Mutating a two-helix minibinder against a START-like domain: a step-by-step walkthrough

Target, a START-like domain-containing protein from Flavobacteriales (possibly one domain of it): MHTDKIKYELEFVIHASPQLLYQYISSPSGLSGWYADNVNVQGDIYTFIWDEAEEKAKLLRKKMDELVKFRWLHVEDDSYFEMRIVVDEITKDVSLIITDFADDEIEMQESKMLWNNQIAELKHVLGSI
Starting binder, 63 residues: NREGLSPAQKARLDDLEIKLIQTKRNMRFAKAMIKKTGDEKYVKLYNKKLAKAIRLIEQIEAI

Co-folded model of the target and the binder:
Amino acid sequence: MHTDKIKYELEFVIHASPQLLYQYISSPSGLSGWYADNVNVQGDIYTFIWDEAEEKAKLLRKKMDELVKFRWLHVEDDSYFEMRIVVDEITKDVSLIITDFADDEIEMQESKMLWNNQIAELKHVLGSI
Amino acid sequence: NREGLSPAQKARLDDLEIKLIQTKRNMRFAKAMIKKTGDEKYVKLYNKKLAKAIRLIEQIEAI
Repeated sequence: MHTDKIKYELEFVIHASPQLLYQYISSPSGLSGWYADNVNVQGDIYTFIWDEAEEKAKLLRKKMDELVKFRWLHVEDDSYFEMRIVVDEITKDVSLIITDFADDEIEMQESKMLWNNQIAELKHVLGSI
Repeated sequence: NREGLSPAQKARLDDLEIKLIQTKRNMRFAKAMIKKTGDEKYVKLYNKKLAKAIRLIEQIEAI
């Protein structure tokens, strides 16, 4: 039950093919370029490493070139985070949509700022390829 | 550590743990920006999230 949390979305236009973007949001090597210092995957369990700290998440759903959805391990709540790729049918612009949760409006605005920074890093990494 | 908890206690624990995980992630994002930019606003944000994480841990341990 998410009565104490705010669900929010962010949308970013990414200048990369859906296939390349999917590699960077789904694979250990791709995620290690912008999301975490290192990422290991075994089955459907992702281990995200920042400095020496680990956080494990379960991949709840994936769809090739379209989305990945995660739930942090040891939590039985319905909350998650999701990265979804959408292609505009007319312009062919590729967008990355982030779905996440925050405790309140202040936390949401702070989280949005931090996501903007991480997506800027993703764009930088994709632009240097 | 979930054994012996009432349904209400389990729901409270789940809520606190989700908040803690999200707070930790935001601490790590802020720390990355400290390393990248050195901007004091990210140092302040990191410390704010650290204080929240400590308070959440204390609440979890009290269950």

The site combines three parts of the target. One is a helix carrying E107, E110, S111, M113, L114, N117 and E121. The second is a set of strands with D37, W50, A53, E55 and W72, and the third is loops that include W34, D51, E76 and D103. It is greasy in places and strongly acidic around them. The binder lays two helices here: helix 1 covers the strands and part of the target helix, and helix 2 runs along the target helix.

Structures and binding changes alike are a model's predictions; nothing here was measured. Each step mutates the parent, meaning the best design so far.

1. The first mutation is A32R, in helix 1. Predicted affinity falls. In the parent, A32 makes only slight contact with the target's Q118. With arginine there, the model finds no placement it trusts, so there are no new contacts to read. A long charged side chain may simply be hard to fit where a methyl group sat. The parent stays the starting design.

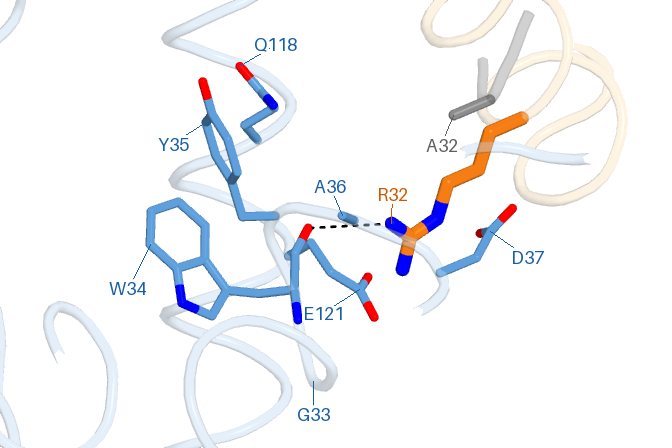
A32R, with the old side chain gray, the new one orange and target residues blue, including W34, D37, Q118 and E121. Each close-up shows one of several predicted models, with close polar atoms joined by dashes; the discussion ignores those that don't recur across predictions.

2. Next is A30I, also in helix 1. It is predicted to diminish binding greatly. A30 sits lightly against the target's L114, and the isoleucine variant gets no reliable pose. The likely problem is size: isoleucine is greasy enough for L114 but much bulkier than alanine. The parent is unchanged.

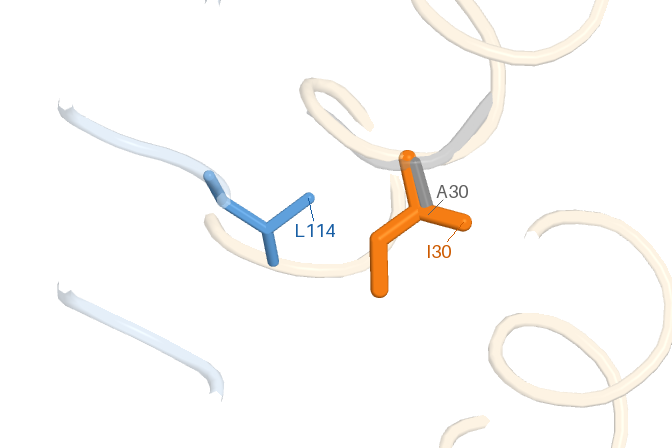
A30I laid onto the earlier design's pose, with the target's L114.

3. Step 3 pairs R25W + K31R. Predicted affinity drops a long way. In the parent, R25 packs on the target's W50 and W115 and forms a salt bridge with D100, while K31 pairs with D51. The variant's pose is too uncertain to interpret. K31R keeps its positive charge and R25W does not, so the lost charge may matter, but the pair can't be separated. Neither mutation is kept.

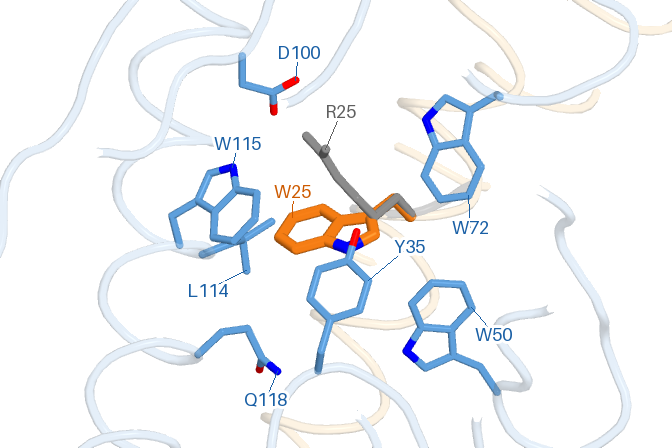
R25W laid onto the earlier design's pose, with W50, W72, D100 and W115 of the target.

4. Now N26M + F29Q, both in helix 1. Together they are predicted to boost binding by a large margin, and both carry forward. N26 had hydrogen-bonded to the target's S111 and packed on L114; M26 packs on E110. F29 had touched Y35, L114, W115 and Q118; Q29 packs on W50 and L114. The whole pose shifts, and Q22 now hydrogen-bonds to D103. The gain may owe more to that new pose than to either side chain alone.

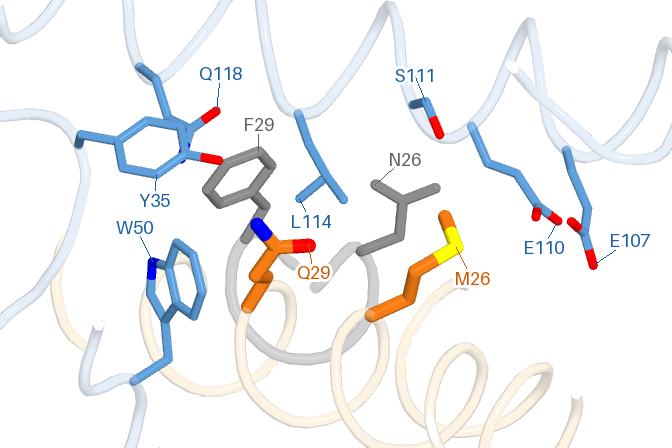
N26M and F29Q, with W50, E110, S111 and L114 among the target residues.

5. Q22L is tried alone on the new parent. Predicted affinity falls sharply. Q22 hydrogen-bonds to the target's D103 and E107, whereas L22 only grazes them. Leucine cannot hydrogen-bond through its side chain, which probably leaves two acidic residues poorly satisfied. Q22 stays.

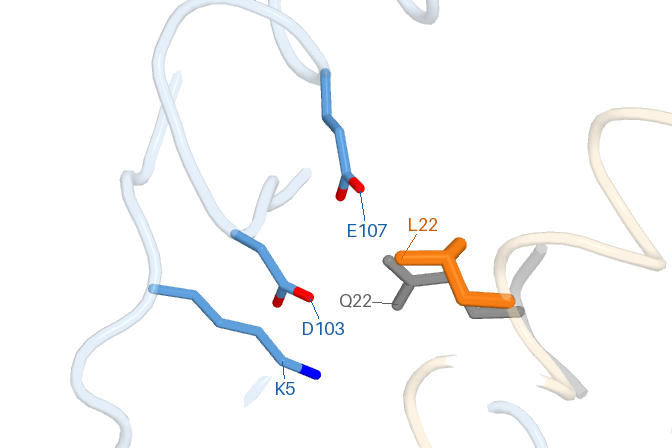
Q22L, with K5, D103 and E107 of the target.

6. Four mutations come together: R25I + R28H + Y42W + L45F. The set is predicted to weaken binding. I25, W42 and F45 touch the same target residues as before. R28, however, had a salt bridge with D51, and H28 has a hydrogen bond to E55 instead. Losing arginine charge at 25 and 28, beside acidic residues, is a plausible cost, though four changes at once hide the culprit. None is kept.

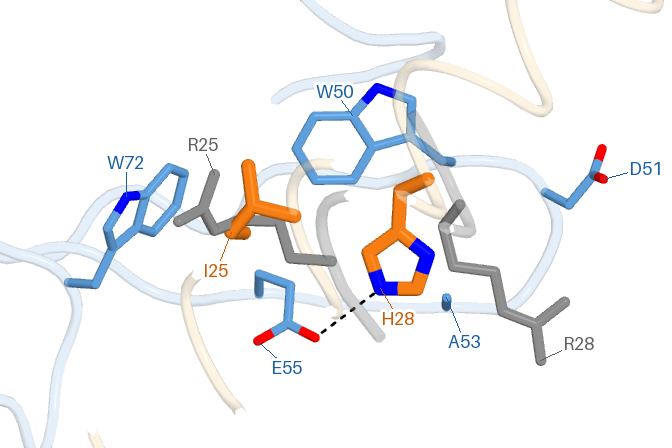
R25I and R28H, with W50, D51, A53, E55 and W72 of the target.

7. R25F + L45H follows. Predicted affinity falls again. F25 still packs on the target's W50 and W72 but loses E55, and H45 has no steady contact where L45 had packed on E110, M113 and L114. The pose also differs. Swapping greasy leucine for polar histidine may cost packing on the target helix, but R25F could contribute too. The parent holds.

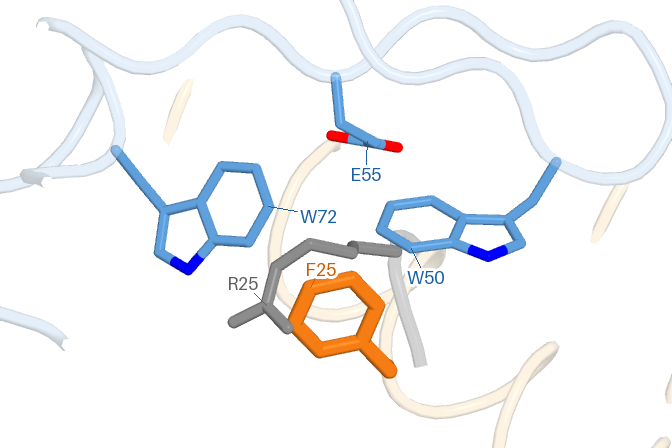
R25F, with W50, E55 and W72 of the target.

8. L45F, in helix 2, is tested by itself. The model predicts a large loss of affinity. F45 reaches the same E110, M113 and L114 as L45, so its own contacts don't explain the result. Its neighbours do change: M26 leaves E110, and K41 and Y42 leave M113. The larger ring may be crowding them. L45 remains.

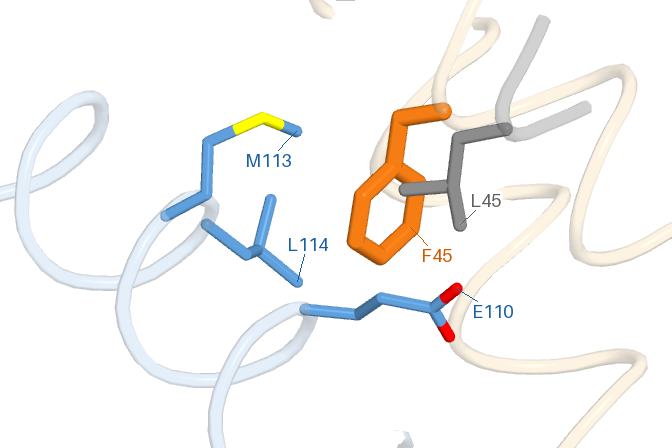
L45F, with E110, M113 and L114 of the target.

9. K35R + L45T comes next. Binding is predicted to suffer badly. R35 trades the salt bridge with the target's D51 for one with D37, so that charge still has a partner. T45 keeps L114 and gains a hydrogen bond to N117, but loses E110 and M113. Threonine is smaller and more polar than leucine, which probably leaves the greasy patch less covered. Neither mutation carries forward.

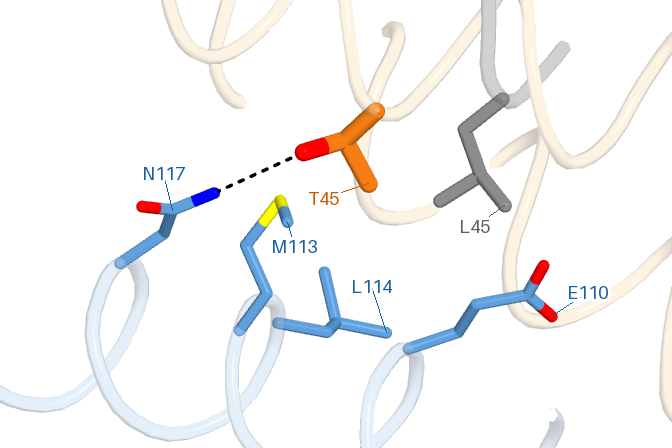
L45T, with E110, M113, L114 and N117 of the target.

10. K52L is a single mutation near the end of the helix 2 contacts. Predicted affinity hardly moves. K52 had a salt bridge with the target's E107, and L52 has no steady contact. Meanwhile K19 picks up salt bridges with D103 and E107, which may make up for the lost charge pairing. With no gain, the parent keeps K52.

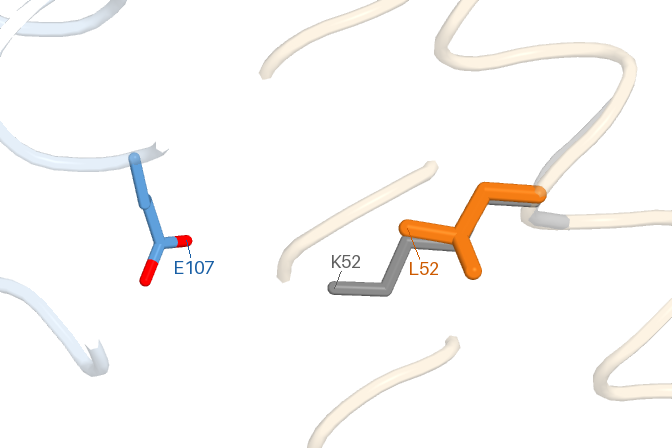
K52L, with E107 of the target.

11. This step combines K19N + R25Y + R28Y + Y42H. A steep fall in affinity is predicted. In the parent, R25 packs on W50, E55 and W72, R28 pairs with D51, and Y42 packs on M113, L114 and N117. The variant has no dependable pose. Three positive charges disappear from a binder facing an acidic site, a likely handicap, though no single mutation can be blamed. All four are dropped.

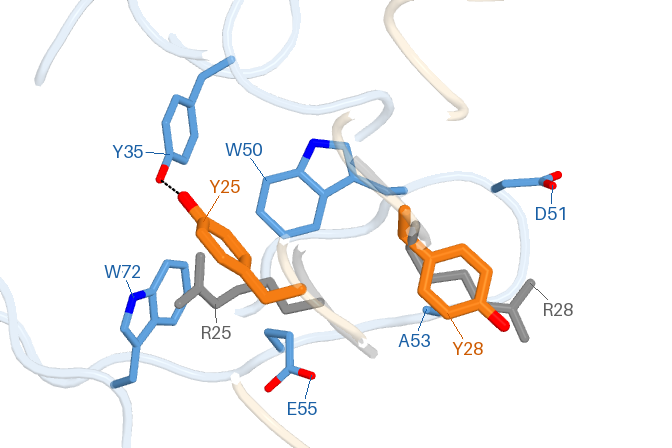
R25Y and R28Y, with W50, D51, A53, E55 and W72 among the target residues.

12. Q22N + R25Y + M26L + K31A are all in helix 1. The set is predicted to diminish binding severely. Q22 had its hydrogen bonds to D103 and E107, M26 its packing on E110, and K31 its contact with D51. The model can't place the variant convincingly. Asparagine is shorter than glutamine and may not reach as well, but the other three changes confound that reading. The parent stands.

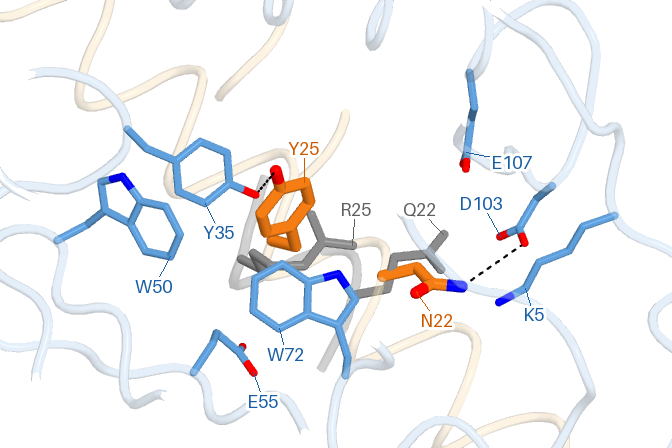
Q22N and R25Y, with W50, E55, W72, D103 and E107 among the target residues.

13. Q29F + K41F puts a phenylalanine in each helix. Predicted affinity falls heavily. Q29 packs on the target's W50 and L114, and K41 on M113. These are partly greasy surroundings, yet the variant yields no trustworthy pose. Two bulky rings may not fit the present arrangement, and the step can't say which one hurts. Both are discarded.

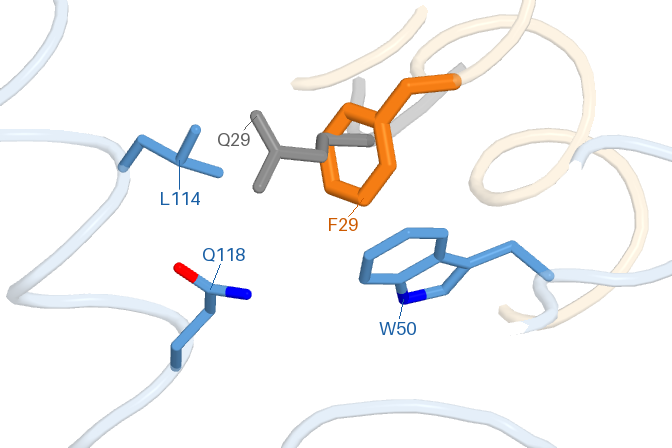
Q29F, with W50, L114 and Q118 of the target.

14. R28V is tried alone. It is predicted to diminish binding. V28 still packs on the target's W50 and A53, but the contact and salt bridge with D51 are gone. Valine is short and uncharged, so the lost charge pairing is the probable reason. R28 stays.

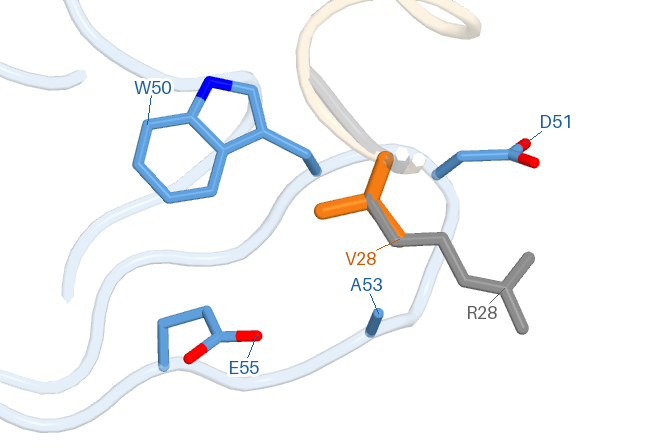
R28V, with W50, D51, A53 and E55 of the target.

15. Y42F, in helix 2, removes one hydroxyl. Predicted affinity rises, and F42 joins the parent. Both rings pack on the target's M113, L114 and N117, so the contacts themselves don't explain the gain. One inference is that the hydroxyl earned little beside the greasy M113 and L114.

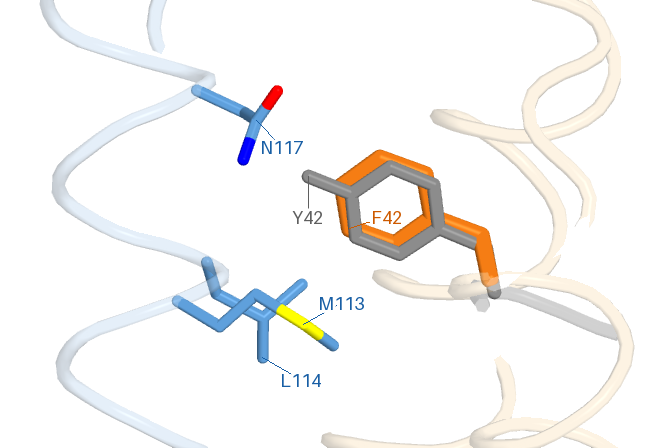
Y42F, with M113, L114 and N117 of the target.

16. M33K + L45I is next. Predicted affinity drops. K33 gains a hydrogen bond to the target's N117 but loses Q118, while I45 keeps E110 and M113 but loses L114. K41 and F42 also leave M113. Isoleucine's branched shape may suit this spot less well than leucine, though M33K could share the blame. The parent is unchanged.

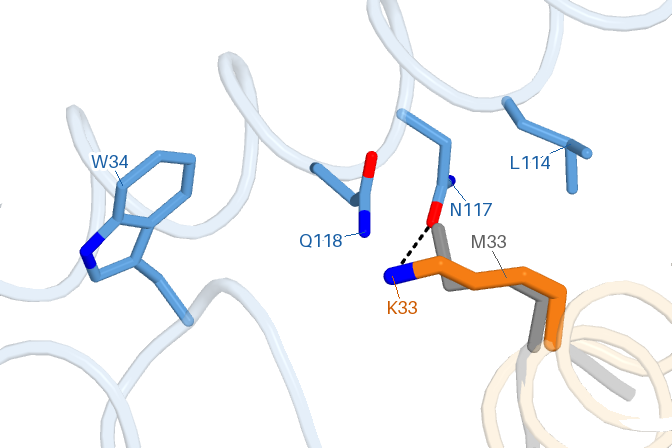
M33K, with W34, L114, N117 and Q118 of the target.

17. Four mutations arrive together: D14R + A32R + M33N + K49L. The set is predicted to boost binding, and all four carry forward. R14 gains a salt bridge with the target's E76, where D14 had no steady contact. R32 pairs with D37 and E121 and hydrogen-bonds to the backbone of W34. N33 hydrogen-bonds to N117. L49 gives up a salt bridge with E110. The two arginines' new charge pairs are the likeliest help, but no mutation is isolated.

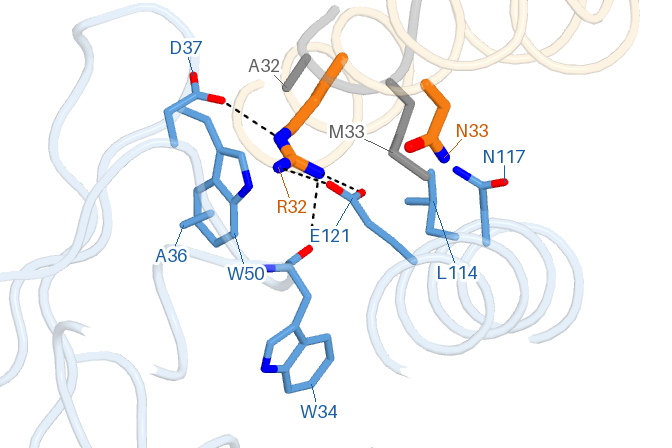
A32R and M33N, with W34, D37, N117 and E121 among the target residues.

18. The last set is K19F + R25L + F42D + L45F. Predicted affinity falls far. In the parent, F42 packs on the target's M113 and N117, and L45 on E110 and L114. The variant has no pose worth reading. Placing a negative charge beside M113, on an already acidic target, is a plausible fault among several. None is kept.

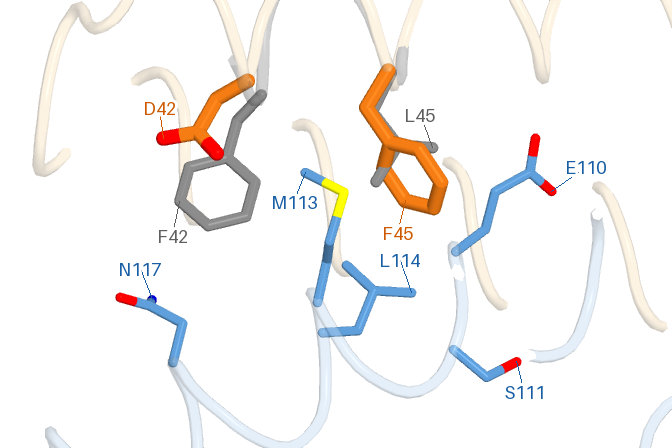
F42D and L45F laid onto the earlier design's pose, with E110, M113, L114 and N117 among the target residues.

The best design is therefore the one from step 17, with predicted affinity far above the starting binder's: NREGLSPAQKARLRDLEIKLIQTKRMMRQAKRNIKKTGDEKFVKLYNKLLAKAIRLIEQIEAI

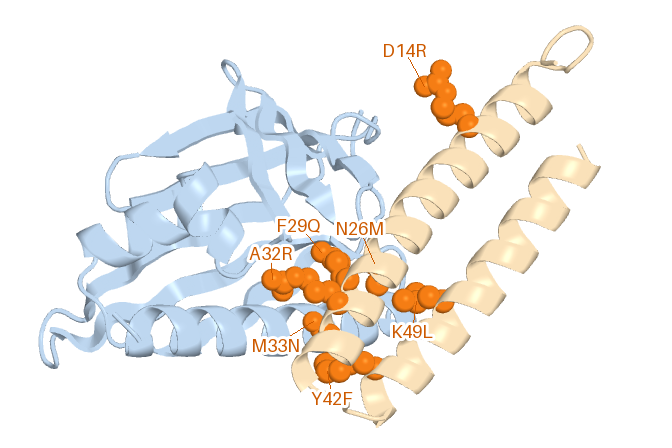
The whole final complex, with the target pale blue, the binder pale orange and the side chains that differ from the start as orange spheres.

What does this target want from a binder? The predictions favor positive charge facing its acidic residues. R28 has the clearest support, since valine alone hurts there. R25, packed on W50, E55 and W72, was never bettered, but its replacements always came with other changes. R14 and R32 look useful in the final pose, although A32R alone hurt the starting design, so context matters. K52 seems dispensable.

Position 22 wants glutamine to hydrogen-bond to the acidic residues; leucine is a clear mistake by the model's reckoning. Against M113 and L114, the predictions favor phenylalanine at 42 and leucine at 45. Phenylalanine at 45 fails alone, and the other substitutes tried there fail in company. M26 and Q29 helped as a pair, so their separate worth is unknown. Avoid bulk at position 30, and be wary of trading arginines for greasy or aromatic residues, even when the packing looks intact.